Client: Which surface does my minibinder cover? Its target is a DNA-binding protein from Pseudomonas.

Target sequence: MSSTQANFVTHPSKNGRDAHNLSSLMERLTTLISRDLARMDNDADIQSLASLTDDQLLLEVISKSATLRSAMDERQLKKELRRAKAKQEFYEDLKEFGGTVKAKDAAVLLNATRQTVNNHIKNGKLIGIKDGTDYLIPAFQFLETGKVNHLEEILGLMSKCAPITQCSFFMASMVDEGKPYEARISVLRRGPTQQELDYIKRDAKLLLSHTAS

Starting binder: SKPIENLKQKAERLIELYNIIQSSGGKEADEAQEQYNDLSDEVSDILEDELEDDDEEKEERAKADLKALKLAVKVQILLGGDEFIGLIRLQFNI

Structure prediction before any mutation:
């Protein structure tokens, strides 16, 4: 019954060796963080930390800990924290548009194999953001009937853009005269007029036109 | 609104500085790069502070522009200015 109670422990690990290693790592992290927090002698700083979201709290504690321990240049540290925060906030922005799915789930949505999904990402036919050995795939690319229409064509016009830039392009509103401002992906999902589609394609084509590749 | 207008002006200045960086060399490009970096940090700081008041008082266009600027600044932080400038030019028609 010990393996069955692993579901009851929906938790970090079902393996005793992994649980021991995790416990040791957690103790080490707790000690480091507790030491750094104890060095804070300003109740206002602690209250400020307590009001943050969990993700912001983690980032801020790491920043203060690094400042207390290392000779790292304050400007370089601020840059690294800003990068970590920007990455986290990017995924929060995606939640407004359905978040991300794994390649397995995208394959189901497309009635295809995981290998086909990976090939589409590599060929620029689908946005996939590399996360370790897997892809995080923006869900806004899918309708109940498959892939959003015109997606592959528009991605082809942005083939030199990074996945995060492609996402930002689709999540940003069209600037169109006299119309409600809608995200480009929302326009594509509802069925664009030919004029709307032409405008989106023009913008996609122009996105990196100011640069040398 | 006044905060959005200020951010748009700062974005236009970032585009000017980017163009100087790309079209010049030596001291002029180095000075423009320093100004670009400082202004970019300032914009990021303003956007971090501006989240609380957006929904109730701003026009639809200003809300769209602010959202697009927030998205684009994350691109700049993660990838750099080339892709950021492209996004901003499209959004503000510059």
């Amino acid at each position: 019954m010990s393996s069955t109670q692993a579901n009851f422990v929906t938790h970090p690990s079902k393996n005793g060796r992994d649980a021991h290693n995790l416990s040791s790592l957690m103790e080490r992290l707790t000690t480091l963080i507790s030491r750094d927090l104890a060095r804070m002698d300003n109740d206002a700083d602690i209250q400020s930390l307590a009001s943050l979201t969990d993700d912001q709290l983690l980032l801020e504690v790491i920043s203060k800990s690094a400042t207390l321990r290392s000779a790292m240049d304050e400007r370089q540290l601020k840059k690294e924290l800003r990068r970590a925060k920007a990455k986290q906030e990017f995924y929060e922005d995606l939640k407004e548009f359905g978040g991300t799915v794994k390649a397995k789930d995208a394959a189901v949505l497309l009635n295809a194999t995981r290998q086909t999904v990976n090939n589409h990402i590599k060929n620029g036919k689908l946005i996939g953001i590399k996360d370790g050995t897997d892809y995080l795939i923006p869900a806004f690319q899918f309708l109940e009937t498959g892939k959003v229409n015109h997606l592959e064509e528009i991605l082809g016009l942005m083939s030199k853009c990074a996945p995060i830039t492609q996402c930002s392009f689709f999540m940003a509103s069209m600037v169109d005269e006299g119309k409600p401002y809608e995200a480009r992906i929302s326009v594509l999902r509802r069925g664009p007029t030919q004029q709307e589609l032409d405008y989106i394609k023009r913008d996609a084509k122009l996105l990196l036109s100011h640069t040398a590749s | 609104s006044k905060p959005i207008e200020n951010l748009k002006q700062k974005a236009e200045r970032l585009i000017e500085l980017y163009n100087i960086i790309q079209s010049s060399g030596g001291k002029e490009a180095d000075e423009a790069q320093e100004q670009y970096n400082d202004l970019s940090d300032e914009v990021s700081d303003i956007l971090e502070d501006e989240l609380e008041d957006d929904d109730e008082e701003k026009e639809e266009r200003a809300k769209a522009d602010l959202k697009a600027l927030k998205l684009a600044v994350k691109v700049q932080i993660l990838l750099g200015g080339d892709e950021f400038i492209g996004l901003i030019r499209l959004q503000f028609n510059i």

Consultant: It covers a charged helical face, from target Arg75 to Glu96, and a more hydrophobic surface including Ile164, Phe169 and Leu207. Binder helix 2 meets the first, helix 4 the second, and helix 3 spans both. All structures and binding effects here are computed predictions, not measurements.

Client: Is binding lost with N37E in the binder?

Consultant: No, predicted binding improves, making this the incumbent, the best design so far. Binder Asn37 grazes target Arg75, while Glu37 has no stable partner. Negative charge may suit this basic patch, but no direct contact explains the gain.

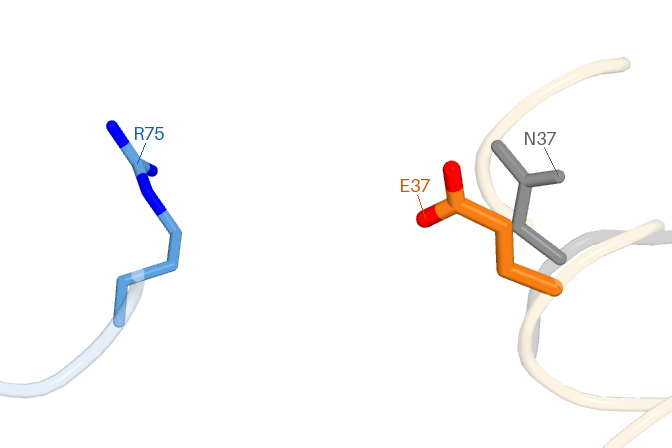
N37E near target Arg75, with the old side chain gray, the new one orange and target residues blue. Dashes in these pictures mark polar contacts in a single prediction; a bond that most other predictions lack is treated as absent in the text.

Client: Does the S40A+E57D+L71F variant bind less well than the incumbent?

Consultant: No, just as well in the predictions, so the incumbent stays. Binder Phe71 keeps leucine's contacts with target Asp93, Met171 and Ala172 and adds Ser168, suggesting room for a ring. Positions 40 and 57 make no lasting contact either way.

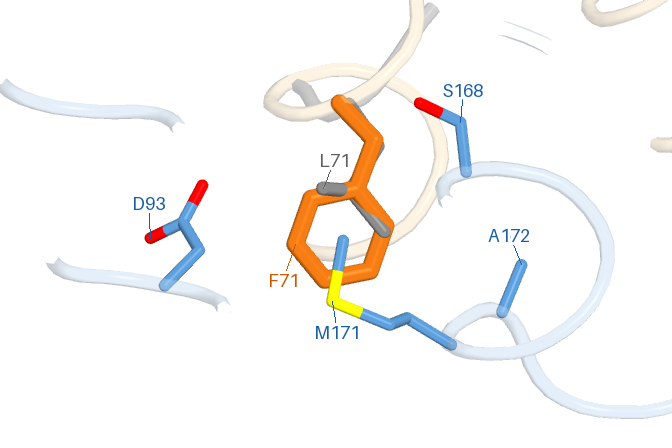
L71F with target Asp93, Ser168, Met171 and Ala172.

Client: Does V75Y+D82N+Q91K bind more tightly?

Consultant: No, it is predicted to bind far less tightly. Binder Val75 lies near target Ile164, whereas tyrosine reaches target Glu89, Phe90 and Asp93. Binder residue 82 loses its backbone hydrogen bond to target His210, and the new lysine rests on target Val175. Bulk at 75 or the lost bond could be responsible.

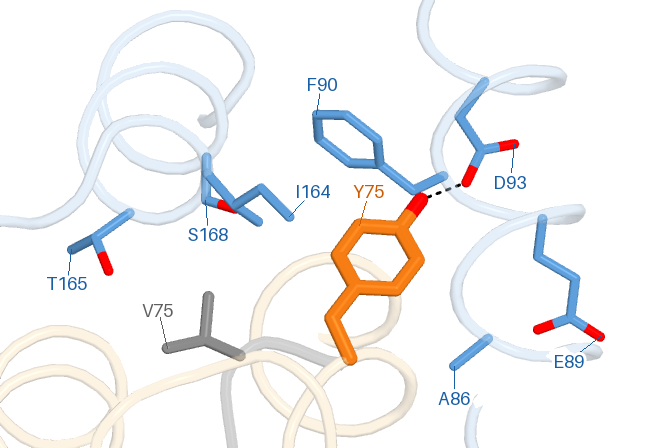
V75Y with target Glu89, Phe90, Asp93 and Ile164.

Client: Where does I85L+L90A land relative to the incumbent?

Consultant: Below it in predicted binding. Binder residue 85 leaves target His210, and shortening binder Leu90 gives up target Phe169 and Leu206, keeping only Asp203. Lost hydrophobic packing is a plausible cause.

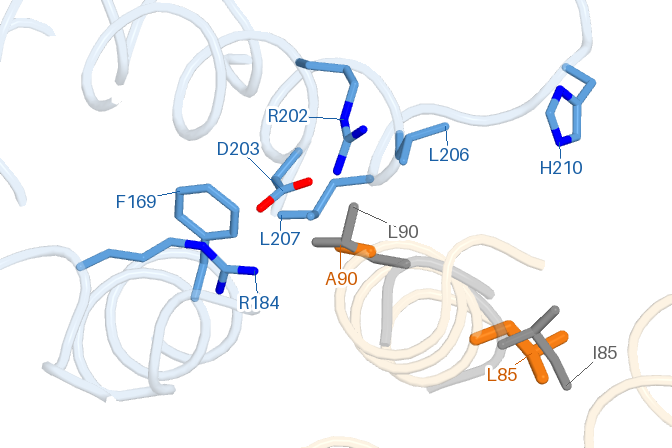
I85L+L90A with target Phe169, Asp203, Leu206 and His210.

Client: Is binding lost with L78Y+R89H+Q91M?

Consultant: Yes, computed binding declines. Binder Leu78 nestles against target Ala86, Lys87 and Ile164, but tyrosine only skims the surface, suggesting a poor fit. The histidine still meets target His210, and the methionine settles on target Val175.

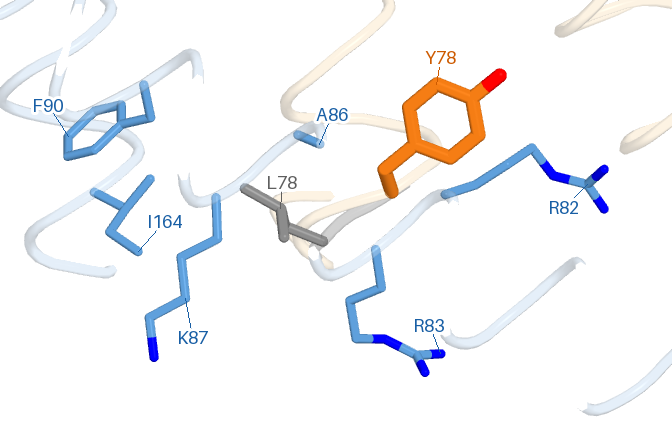
L78Y with target Arg83, Ala86, Lys87 and Ile164.

Client: Does D82Q+N93Q bind less well?

Consultant: Yes, less well, as modelled. Binder residue 82 trades its backbone hydrogen bond to target His210 for a bond to the backbone of target Thr211, while position 93 stays peripheral. As with D82N, that lost bond may matter, though neither mutation is isolated.

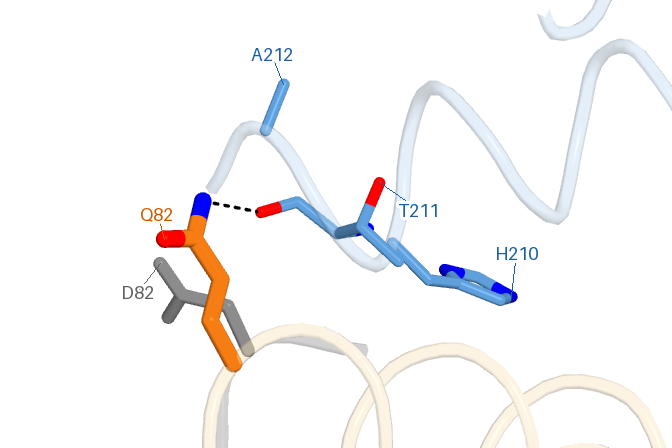
D82Q with target His210, Thr211 and Ala212.

Client: Does I85N+L87S+R89Q bind more tightly than the incumbent does?

Consultant: No, far less tightly, by prediction. Binder Leu87 lies against target Thr165 and Leu207, while serine hardly reaches the latter. Binder positions 85 and 89 both lose their packing against target His210. Together, these polar replacements probably strip too much contact from helix 4.

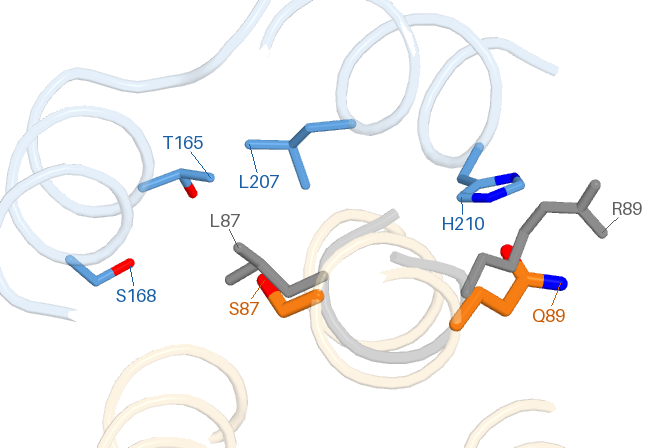
L87S+R89Q with target Thr165, Leu207 and His210.

Client: Where does E52D+R61K+Q91R land?

Consultant: Above the incumbent in the predictions, so all three mutations carry forward. Binder Gln91 only brushes target Val175; arginine packs there and hydrogen-bonds to target Ser173 and the Met174 backbone, despite nearby target Arg184. That may outweigh binder residue 61 losing its bonds to the target backbone, though it still meets target Tyr181. Position 52 remains unengaged.

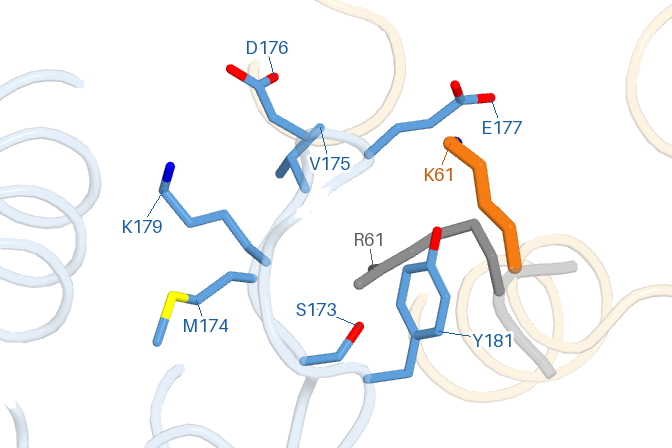
R61K with target Met174, Glu177, Lys179 and Tyr181.

Client: Is binding lost with L47D+E57D?

Consultant: No, a gain is predicted, and this becomes the incumbent. Neither position grips the target before or after, although binder Asp57 grazes target Tyr181. Elsewhere, salt bridges rearrange: binder Glu37 gains target Arg82, binder Asp45 switches to target Lys85, and binder Asp38 loses target Arg75. The benefit may be indirect.

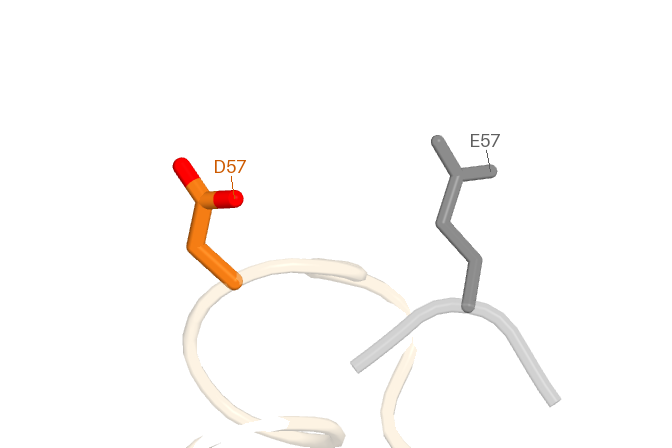
E57D, with the old binder laid onto the new pose and no target residue close enough to draw.

Client: Does E83A+G86R bind less well?

Consultant: No, just as well, by computation, and the incumbent stands. Alanine gives up binder Glu83's hydrogen bonds to target Thr165 and the Ala162 backbone. Arginine, replacing a loosely contacting glycine, lies against target Leu207 and bonds to target His210. The changes may offset each other.

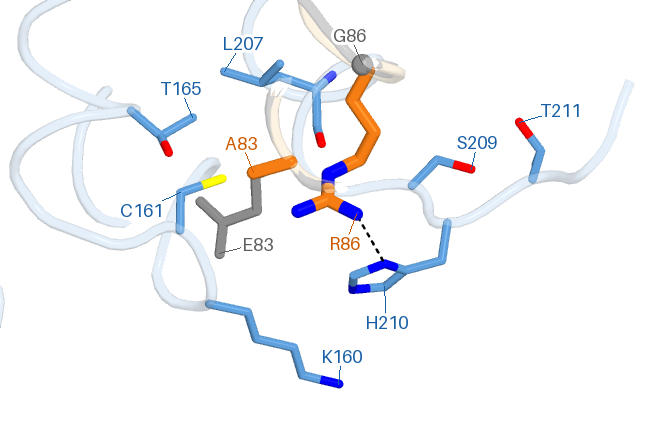
E83A+G86R with target Thr165, Leu207 and His210.

Client: Does S40Q+K74R+R89K bind more tightly?

Consultant: No, about as tightly, as modelled. Binder residue 74 keeps its salt bridge to target Asp93 and adds one to target Glu89, but leaves target Phe90. Binder Lys89 holds target His210 as arginine does, and the glutamine just reaches target Arg82. Either basic side chain seems acceptable.

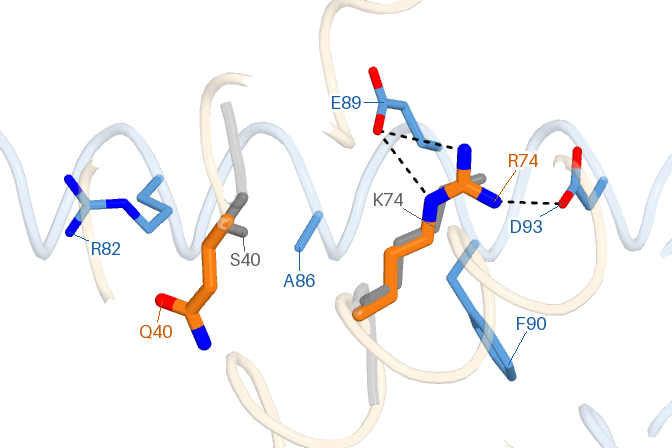
S40Q+K74R with target Arg82, Glu89, Phe90 and Asp93.

Client: Where does L87Y+L90R land?

Consultant: Below the incumbent in computed binding. Binder Tyr87 bonds to the backbone of target Ser168 but loses target Thr165. Binder Arg90 pairs with target Asp203, yet abandons target Phe169 and approaches positively charged target Arg202. The polar gains apparently don't repay the lost leucine packing.

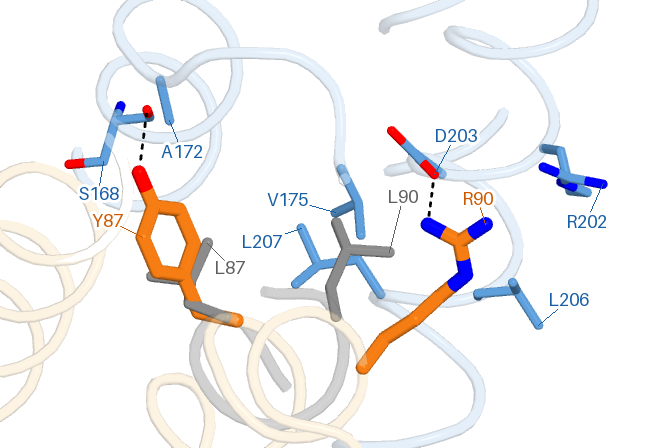
L87Y+L90R with target Ser168, Arg202, Asp203 and Leu206.

Client: Is binding lost with E37T?

Consultant: No, it is expected to hold. Threonine still leans on target Arg82 without glutamate's salt bridge, so that bridge looks dispensable here.

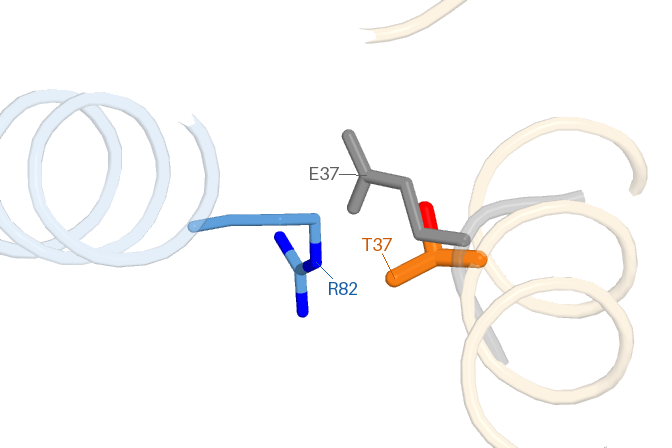
E37T with target Arg82.

Client: Does E37R+L79F bind less well?

Consultant: No, just as well in the predictions. Binder Arg37 puts a like charge beside target Arg82 in place of the salt bridge, and binder Phe79 keeps target Ala162 but loses target Ile164. The contacts don't explain this tolerance.

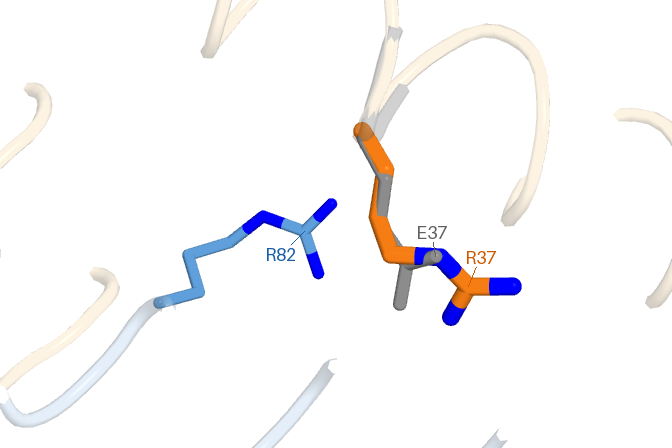
E37R with target Arg82.

Client: Does D30Y+L71Y+K74Q bind more tightly?

Consultant: No, predicted binding is about level. Binder positions 30 and 74 lose salt bridges to target Arg39 and Asp93 respectively, though glutamine still hydrogen-bonds to the latter. Binder Tyr71 adds packing against target Asp93 and Ala172, possibly compensating.

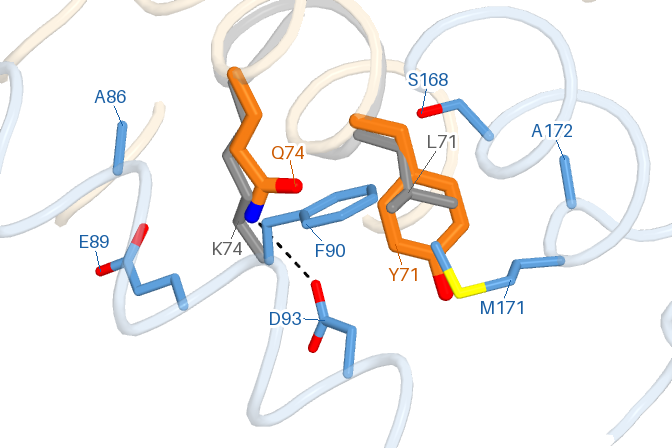
L71Y+K74Q with target Glu89, Asp93, Met171 and Ala172.

Client: Where does A64L land?

Consultant: On par with the incumbent, as computed. Leucine keeps alanine's contact with target Tyr181 and also reaches target Ser173. There seems to be space, but little reward for filling it.

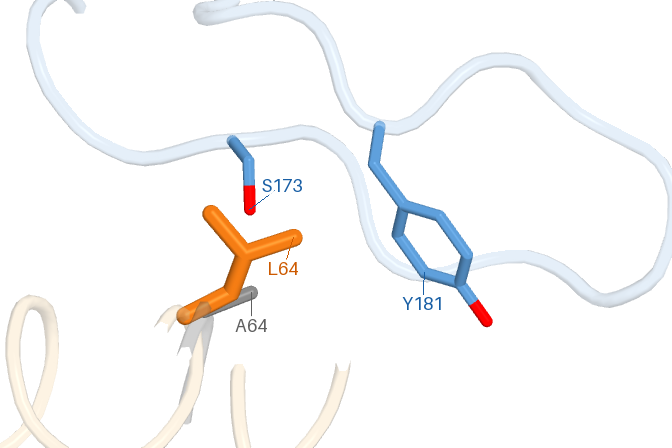
A64L with target Ser173 and Tyr181.

Client: Is binding lost with E60Q+E83Q+L87D?

Consultant: No, it is predicted to be preserved. Binder Gln60 stays on target Tyr181, and binder Gln83 retains the hydrogen bonds to target Ala162 and Thr165. Binder Asp87 exchanges leucine's packing for a salt bridge to target Arg184, so this position apparently need not be hydrophobic.

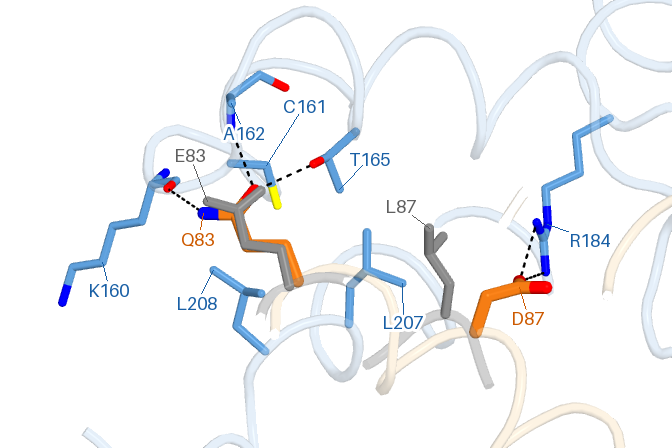
E83Q+L87D with target Ala162, Thr165, Arg184 and Leu207.

Client: Does I77V+I85V bind less well than the incumbent?

Consultant: No, just as well, as modelled. Binder Val77 still rests on target Arg82, Arg83 and Ala86, though its backbone hydrogen bond to Arg83 goes. Position 85 has no stable contact with either side chain.

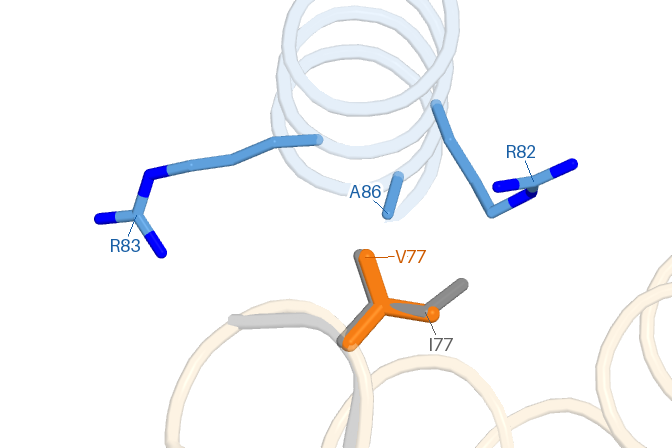
I77V with target Arg82, Arg83 and Ala86.

Client: Which design comes out best?

Consultant: The one carrying N37E+L47D+E52D+E57D+R61K+Q91R. It is predicted to bind far better than the start, with a confidently modelled interface.

Final sequence: SKPIENLKQKAERLIELYNIIQSSGGKEADEAQEQYEDLSDEVSDIDEDELDDDDEDKEEKAKADLKALKLAVKVQILLGGDEFIGLIRLRFNI

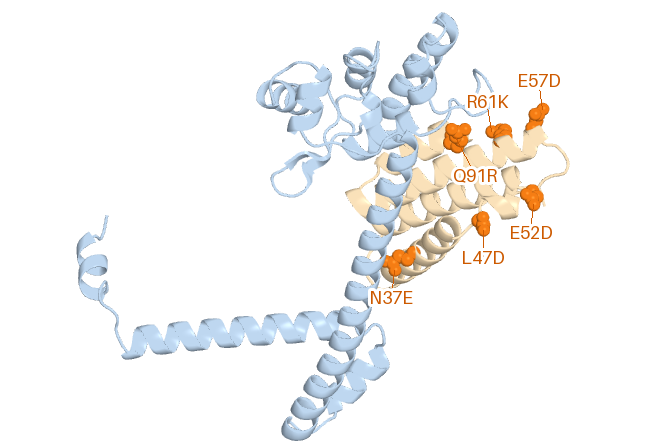
The final complex, with the target pale blue, the binder pale orange and side chains that differ from the start as orange spheres.

Client: So what does this target want from a binder?

Consultant: The predictions favor aliphatic packing at the center: binder Val75 and Leu78 against target Ile164, and binder Leu90 against target Phe169 and Leu206. They also favor keeping binder Asp82, and a basic residue at binder position 89 beside target His210. Binder position 87 accepts leucine for packing, or aspartate reaching target Arg184.

Around that center, they favor acidic residues along binder helix 2 and the following loop, with the helix facing target Arg82 and Lys85, and binder Arg91 hydrogen-bonding to target Ser173. Binder position 74 takes lysine, arginine or glutamine opposite target Asp93, while positions 37, 64 and 71 tolerate substitution.

They argue against tyrosine at binder positions 75, 78 or 87, alanine or arginine at 90, and placing neutral polar residues at 85, 87 and 89 together. Most of these mutations arrive in combination, so their individual effects remain inferences.